# Mutational analysis of a nanobody against an anti-sigma factor antagonist

The target was an anti-sigma factor antagonist from Streptomyces.

Target sequence: MDDIPHPSAPEATERVHRMDRSHGEATLVELRGDIDLLTAPALADRLDALTAGRRPDVVIDLRAVNFIDCSGLRVLCRVRSRALERRGRLRLISDSPRFLMILRHVRLADVFEIHPGLP

Starting nanobody (VHH) binder, numbered sequentially along the chain: EVQLLESGGGEVQPGGSLRLSCAASGFTVSDHPWGWYRQAPGKQREWVSTIGRGGGTKYAESVKGRFTISRDNAKNTLYLQMSSLRAEDTAVYYCATSLLFLLPGDVTFGEYWGQGTLVTVKP

Predicted structure:
């Protein structure tokens, strides 16, 4: 692991974990930085892999995401669609009033299951 | 109103160079990632390069080392400097950014694309 941080790096990072018993066998994906046109392709490939199996149960934690654009939203929609097609589930974690406002403007406020923190 | 306008395409000999420009209006280029894409005759549109909000860049393997993406924030303009051009680089080149529509009642996720500029590398 590179232990020397880059100064003020706005790039996206993701970390994938198995969640504890309170969430069953869910997979937690912690995202940081920008989820946008630059970072979305790599993220989409990873999330496709996590939703390829039977009944995928994915939680995406957006609380450390600084910026998201339409490409980022499209990735979230794709993950949701893939999970639901396989009788799985997608939950988002966000306590950002701005993110919720964005979802309202694009008519996605009722589409995602959103929690302010880990349930 | 968001608009993207590409320019700088044309005919060039193999090994030659061109610089494409994409002038933007209706948003600030430093606040959003931008990208270049291309579509050759009979092929699907493919990604070429992206510059992020913080200035980080990524390139398709087929253009790495030959193409350079950059921007001029004061002119609100994105560039693609193309060098060592090959016949397989012949395509219509598009710039694009990913924005949210702000109009009420519109559920569409939107990307904005320019009209394209043709680059032809002669055999």
């Amino acid at each position: 692991m590179d232990d020397i941080p880059h100064p003020s790096a706005p790039e996206a990072t993701e970390r994938v974990h198995r969640m504890d018993r309170s969430h069953g066998e869910a997979t937690l994906v912690e995202l940081r930085g920008d989820i946008d046109l630059l970072t979305a392709p790599a993220l989409a490939d990873r999330l496709d892999a996590l939703t390829a199996g039977r009944r995928p149960d994915v939680v995406i934690d957006l609380r450390a995401v600084n910026f998201i654009d339409c490409s980022g939203l499209r990735v979230l929609c794709r993950v949701r669609s893939r999970a639901l097609e396989r009788r799985g589930r997608l939950r988002l974690i966000s306590d950002s009033p701005r993110f919720l406002m964005i979802l309202r403007h694009v008519r996605l406020a009722d589409v995602f299951e959103i929690h302010p923190g880990l349930p | 109103e968001v608009q993207l306008l590409e320019s700088g395409g044309g005919e060039v000999q193999p090994g030659g160079s061109l610089r494409l420009s994409c002038a933007a209006s209706g948003f600030t280029v430093s606040d959003h990632p931008w990208g270049w894409y291309r579509q050759a005759p009979g092929k699907q549109r493919e990604w070429v390069s992206t510059i992020g909000r913080g200035g980080g860049t990524k390139y398709a393997e087929s253009v790495k080392g030959r193409f350079t993406i950059s921007r001029d924030n004061a002119k609100n303009t994105l560039y693609l400097q193309m060098s060592s051009l090959r016949a397989e680089d012949t395509a219509v080149y598009y710039c694009a950014t990913s924005l949210l529509f702000l109009l009420p009642g519109d559920v569409t996720f939107g990307e904005y694309w320019g009209q394209g500029t043709l680059v032809t590398v002669k055999p």

All structures and outcomes here were computed rather than measured, and real binding may differ.

## 1. Mutant P33L

The prediction for P33L was that it bound the target far worse than the starting design. Pro33, in the binder's CDR1, had rested against target Asp36 and Leu37. With leucine there, the model found no reliable binding arrangement. Leucine reaches farther than the compact proline ring and may have crowded this surface. The starting design remained the current lead.

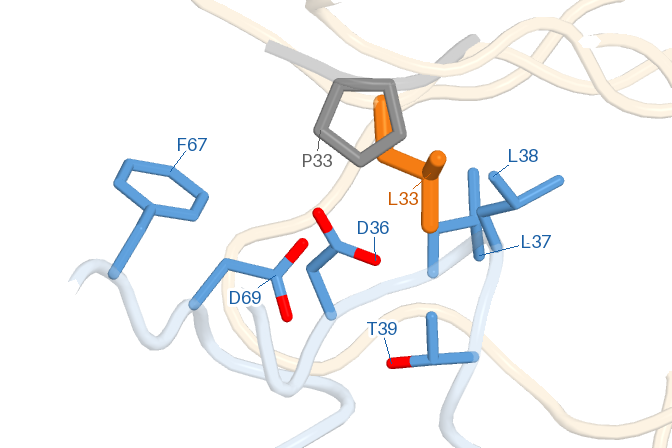
P33L laid onto the earlier design's pose near target Asp36, Leu37 and Phe67, with the old side chain gray, the new one orange and target residues blue. Each close-up shows one of several predicted models, with close polar atoms joined by dashes; the description keeps to bonds found in a majority of the models.

## 2. Mutant R53P

Predicted affinity fell sharply for R53P. In CDR2, the binder's Arg53 had formed a salt bridge with target Asp34 and lain against target Phe67. Proline offers neither the charge nor the reach for these contacts, and it also restricts the backbone. Any of these differences could explain why no dependable complex emerged, and the mutation was dropped.

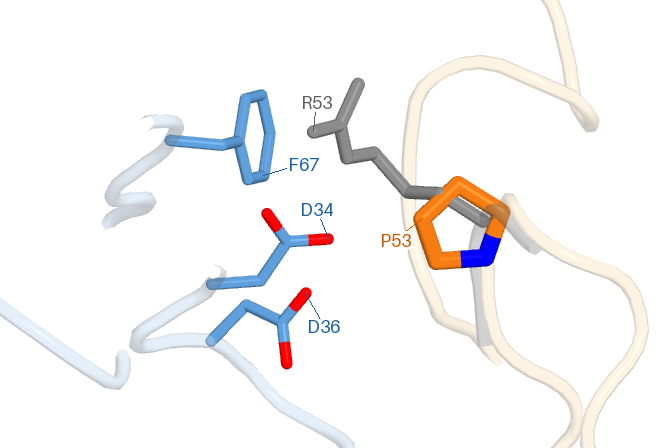
R53P laid onto the earlier design's pose, beside target Asp34, Asp36 and Phe67.

## 3. Mutant S98H

The model estimated that S98H diminished binding. Ser98, in the binder's CDR3, had touched target Leu37 and made hydrogen bonds to the backbone of target Cys70 and Ser71, as well as to the Ser71 side chain.

Histidine kept the Leu37 contact and the side-chain bond and pressed against target Asp69 and Cys70, but the backbone bonds disappeared. Elsewhere, binder Pro33 gained contact with target Phe67, and binder Arg53 settled against target Asp34. The extra packing apparently did not make up for the close polar fit of serine, which was retained.

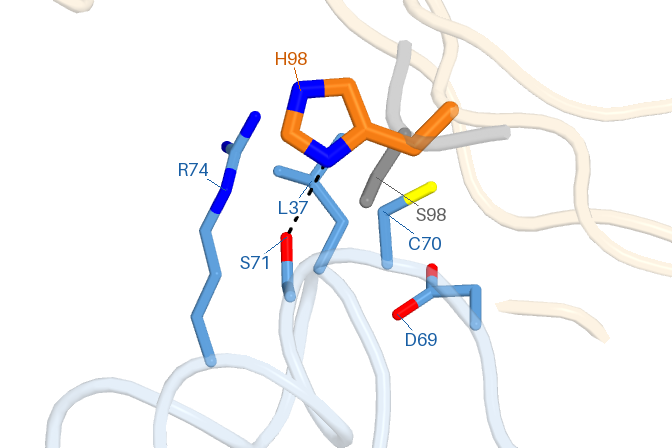
S98H among target Leu37, Asp69, Cys70 and Ser71.

## 4. Mutant R53S

Against the target, R53S was predicted to perform far worse than the current lead, and the binder could not be placed with any certainty. Serine is polar but short and neutral, so it probably could neither replace the salt bridge to target Asp34 nor cover target Phe67. The binder kept Arg53.

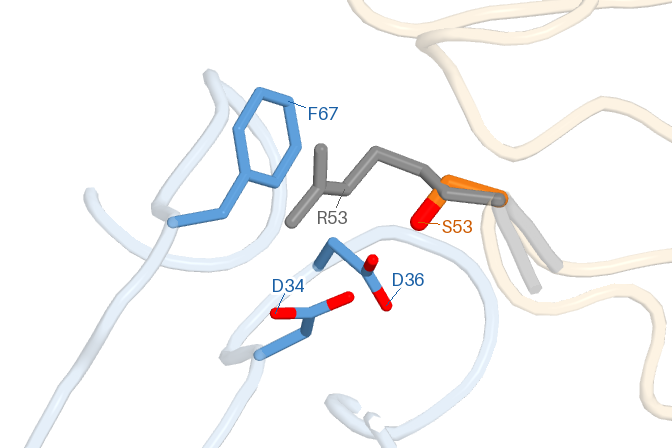
R53S superimposed on the earlier design's pose, with target Asp34, Asp36 and Phe67.

## 5. Mutant G52S

Modelled binding after G52S was far weaker than that of the current lead. Gly52, in the binder's CDR2, had only grazed target Leu38, yet the mutant had no well-defined docking position. So slight a contact did not explain the loss. Glycine may have allowed a close approach or a backbone shape that serine could not, and it stayed in place.

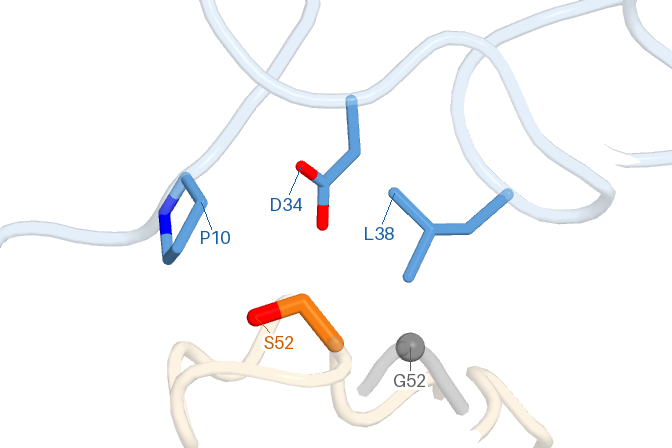
G52S with target Pro10, Asp34 and Leu38.

## 6. Mutant R53K

For R53K, the computed result was much poorer binding. Lysine preserved the positive charge of the binder's Arg53, but the model still produced no convincing complex. Charge alone therefore seemed insufficient. Arginine ends in a flat guanidinium group that can pair with a carboxylate and lie along an aromatic ring, which may have suited target Asp34 and Phe67 better than lysine's shorter side chain and compact amine. The mutation was set aside.

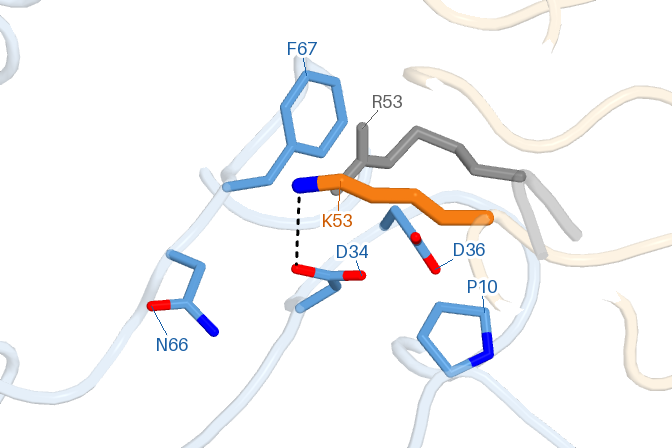
R53K near target Asp34, Asp36, Asn66 and Phe67.

## 7. Mutant S98W/L100Q

Predicted affinity dropped steeply for the double mutant S98W/L100Q, which had no reliable bound position. In the binder's CDR3, Ser98 had hydrogen-bonded to target Cys70 and Ser71, while Leu100 had nestled against target Asp69, Leu73 and Ile102.

Tryptophan put a large ring in place of a small hydroxyl, and glutamine brought a polar amide to a largely hydrophobic patch. Either could have been harmful, and this mutant could not separate them. Neither was carried forward.

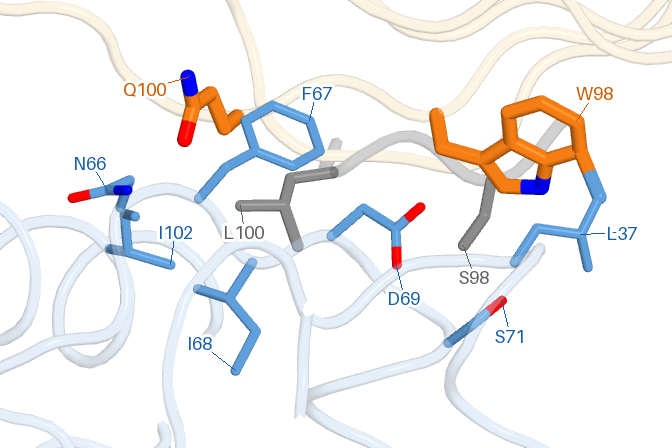
S98W and L100Q with target Leu37, Ile68, Asp69, Ser71 and Ile102.

## 8. Mutant R53Y

The model estimated that R53Y greatly weakened binding, and it could not settle on a complex. Tyrosine might in principle stack with target Phe67, but it cannot form the salt bridge that the binder's Arg53 had made with target Asp34. An aromatic ring was apparently no substitute, and the current lead was unchanged.

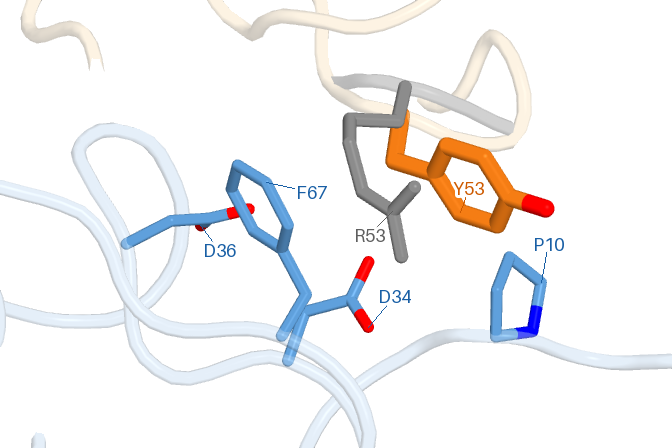
R53Y laid onto the earlier design's pose, near target Asp34, Asp36 and Phe67.

## 9. Mutant S98W

Against the target, S98W alone performed far worse than the current lead in the prediction, with no trustworthy placement of the binder. This mutation was thus sufficient for a large loss, leaving the effect of L100Q unknown. At binder position 98, histidine had been worse than serine and tryptophan much worse, suggesting that the space beside target Leu37, Cys70 and Ser71 suited a small hydrogen-bonding residue. Serine was kept.

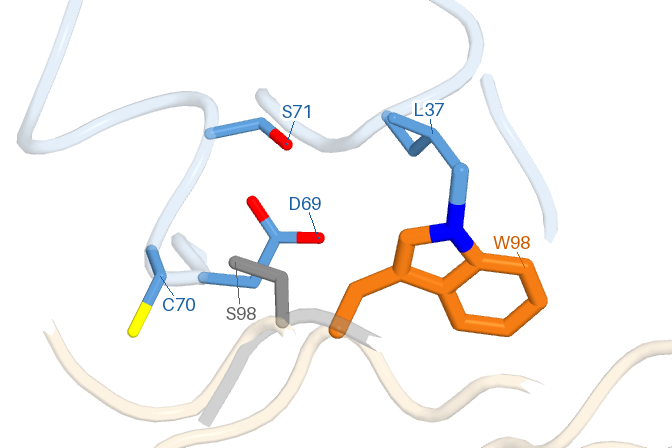
S98W beside target Leu37, Asp69, Cys70 and Ser71.

## 10. Mutant G56E/V107Y

Computed binding after G56E and V107Y together was about on par with that of the current lead. In CDR2, binder Gly56 had only brushed target Leu38. Glutamate made fuller contact with that leucine and reached target Glu11, bringing like charges close together. In CDR3, binder Val107 had lacked a steady partner, whereas tyrosine lay against target His105.

Charge repulsion may have offset the added packing, or both mutations may have mattered little. Neither was adopted.

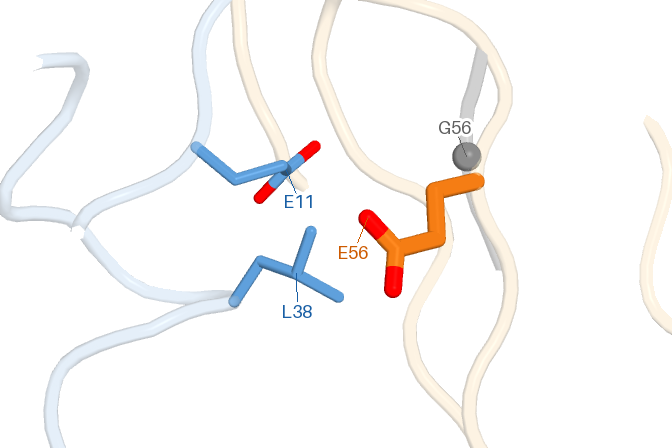
G56E with target Glu11 and Leu38.

## 11. Mutant F101L/P104G

The prediction for F101L/P104G was that it bound better than the current lead. Neither of these CDR3 positions touched the target consistently, before or after mutation, but their neighbors gained contacts. Binder Leu100 now reached target Ile68, and the backbone of binder Gly105 formed a hydrogen bond to target His105.

A smaller side chain at position 101 and a more flexible backbone at position 104 may have let the binder's loop settle closer, although neither mutation could be credited individually. The double mutant became the current lead.

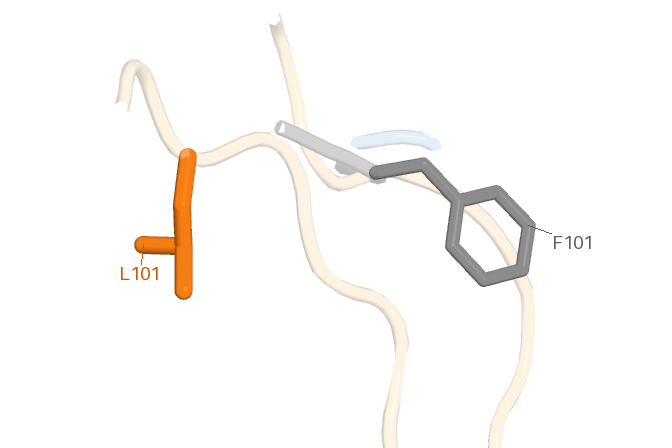
F101L with the old binder laid onto the new pose and no target residue close enough to be drawn.

## 12. Mutant G110I

Predicted affinity for G110I went down substantially. Gly110, in the binder's CDR3, had made only glancing contact with target Cys70, and the mutant yielded no credible complex. Isoleucine is bulky and branches next to the backbone, so it may have crowded the interface or distorted the loop. The mutation was discarded.

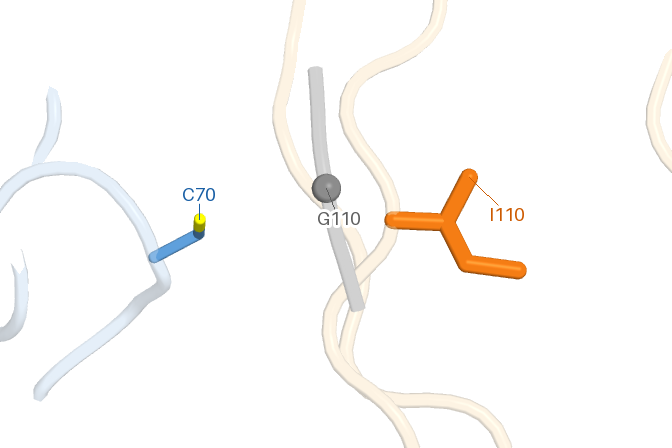
G110I superimposed on the earlier design's pose, beside target Cys70.

## 13. Mutant E111W

The model estimated that E111W left binding about the same. Glu111, in the binder's CDR3, had lain against target Arg74 and formed a salt bridge with it. Tryptophan lost the bridge but stayed in contact with the arginine and also reached target Leu37. Its broad aromatic surface may have compensated for the missing charge pair. With no clear gain, the current lead kept glutamate.

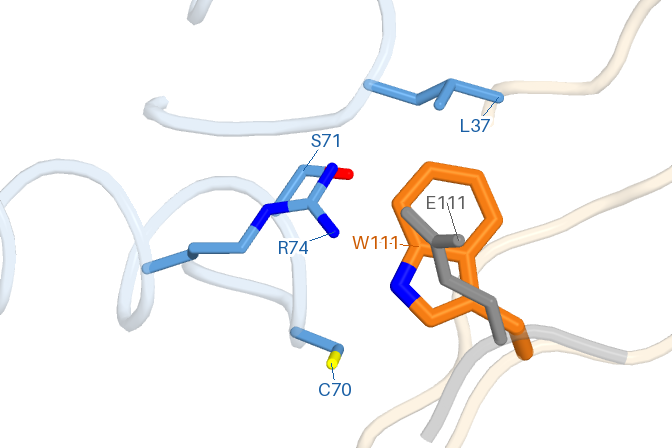
E111W with target Leu37, Cys70, Ser71 and Arg74.

## 14. Mutant R53M

Against the target, R53M was computed to perform far worse than the current lead, and its binding position was uncertain. Methionine resembles the long, flexible stem of the binder's Arg53 but has no charged head to offer target Asp34. Together with the other replacements, this suggested that the site depended on both the reach and the guanidinium group of arginine, which was again retained.

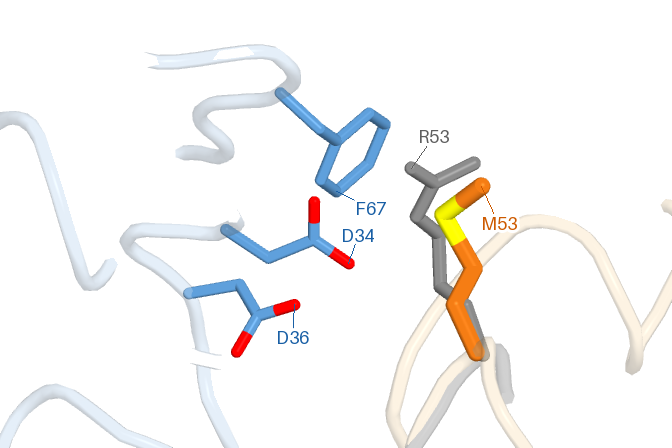
R53M laid onto the earlier design's pose, with target Asp34, Asp36 and Phe67.

## 15. Mutant P33A

Predicted binding after P33A was better than that of the current lead. In that lead, binder Pro33 had contacted target Asp36, Leu37 and Phe67. Alanine kept the Asp36 and Leu37 contacts but no longer reached Phe67, and binder Ser98 lost its hydrogen bond to the side chain of target Ser71.

These losses did not explain the improvement. A smaller residue may have eased crowding or strain in CDR1, which would also fit the poor result with leucine. P33A was carried forward with F101L and P104G.

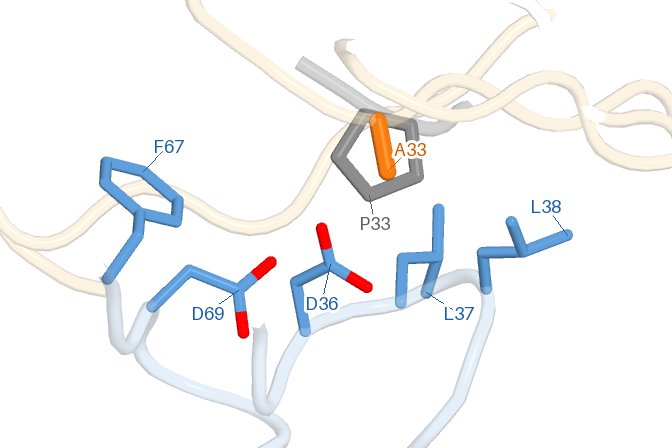
P33A near target Asp36, Leu37 and Phe67.

## 16. Mutant S98H in the new background

When S98H was made in the updated lead, the modelled result was again weaker binding. Binder Ser98 had touched target Leu37 and hydrogen-bonded to the backbone of target Ser71. Histidine leaned against target Leu37, Cys70 and Ser71 but made no hydrogen bond. In both backgrounds, added bulk seemed a poor exchange for bonding to the target's backbone, so serine stayed.

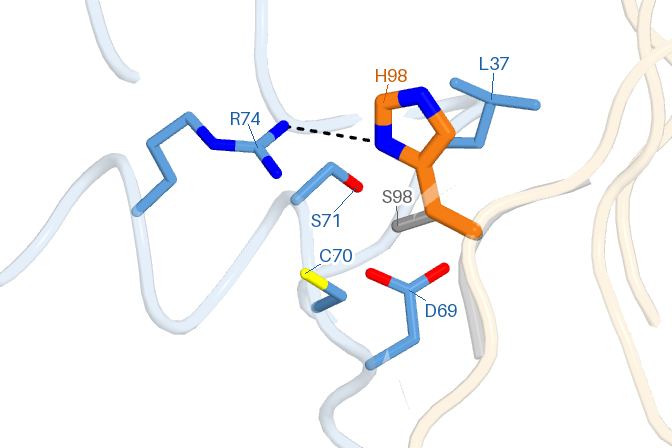
S98H with target Leu37, Asp69, Cys70 and Ser71.

## 17. Mutant W34M

Predicted affinity went up for W34M. Trp34, in the binder's CDR1, had made only marginal contact with target Leu37, and methionine did the same, so the contacts did not account for the gain. The slimmer, more flexible side chain may have altered how the binder supported its own loops. This mutant became the current lead.

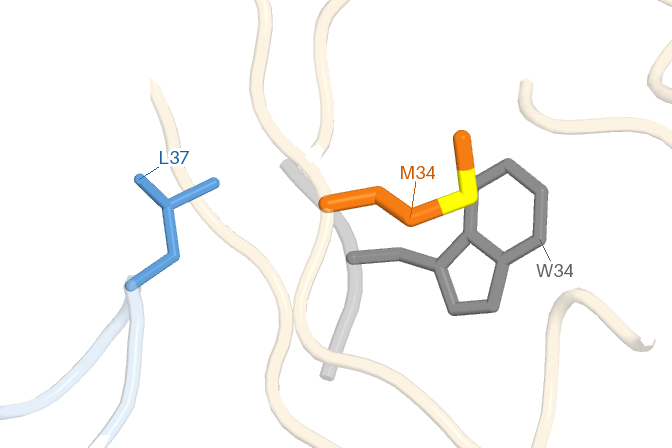
W34M beside target Leu37.

## The final design and what the predictions favored

The best design overall combined P33A, W34M, F101L and P104G. It was predicted to bind far better than the starting design, and its interface was modelled with confidence.

Final sequence: EVQLLESGGGEVQPGGSLRLSCAASGFTVSDHAMGWYRQAPGKQREWVSTIGRGGGTKYAESVKGRFTISRDNAKNTLYLQMSSLRAEDTAVYYCATSLLLLLGGDVTFGEYWGQGTLVTVKP

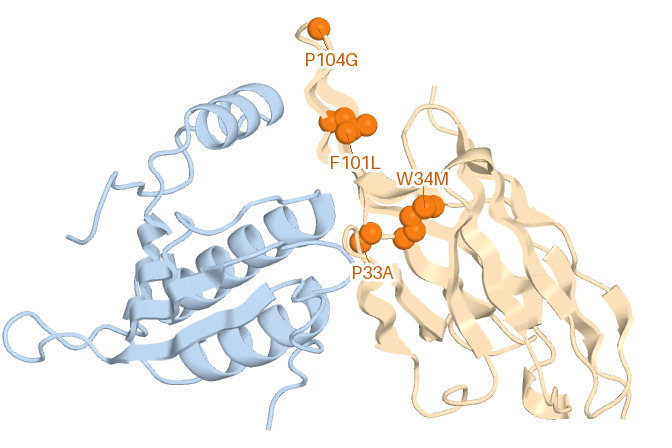
The whole final complex, with the target pale blue, the binder pale orange and the side chains that differ from the start shown as orange spheres.

The predictions favored arginine at binder position 53, bridging to target Asp34 and covering target Phe67, and a small hydrogen-bonding serine at position 98, facing the backbone of target Cys70 and Ser71. At binder position 33, against target Asp36 and Leu37, alanine fared best. Binder Thr50 and Lys58, which were never varied, also held the target loop at Leu37 and Leu38, and the backbone of binder Gly56 bonded to target Glu11.

In CDR3, the favored design presented hydrophobic side chains. Binder Leu100 met target Ile68, Asp69, Leu73 and Ile102, while binder Leu102, Val107 and Phe109 covered the target helix bearing Met101, His105 and Val106. Binder position 111 accepted either glutamate or tryptophan opposite target Arg74. The predicted gains all came with smaller residues, mostly at positions with little direct contact: methionine at binder position 34, and leucine at 101 paired with glycine at 104.

The predictions argued against replacing the binder's Arg53, even with lysine, against adding bulk at positions 33 or 98, and against assuming that glycines with little target contact, such as the binder's Gly52 and Gly110, have room for a side chain.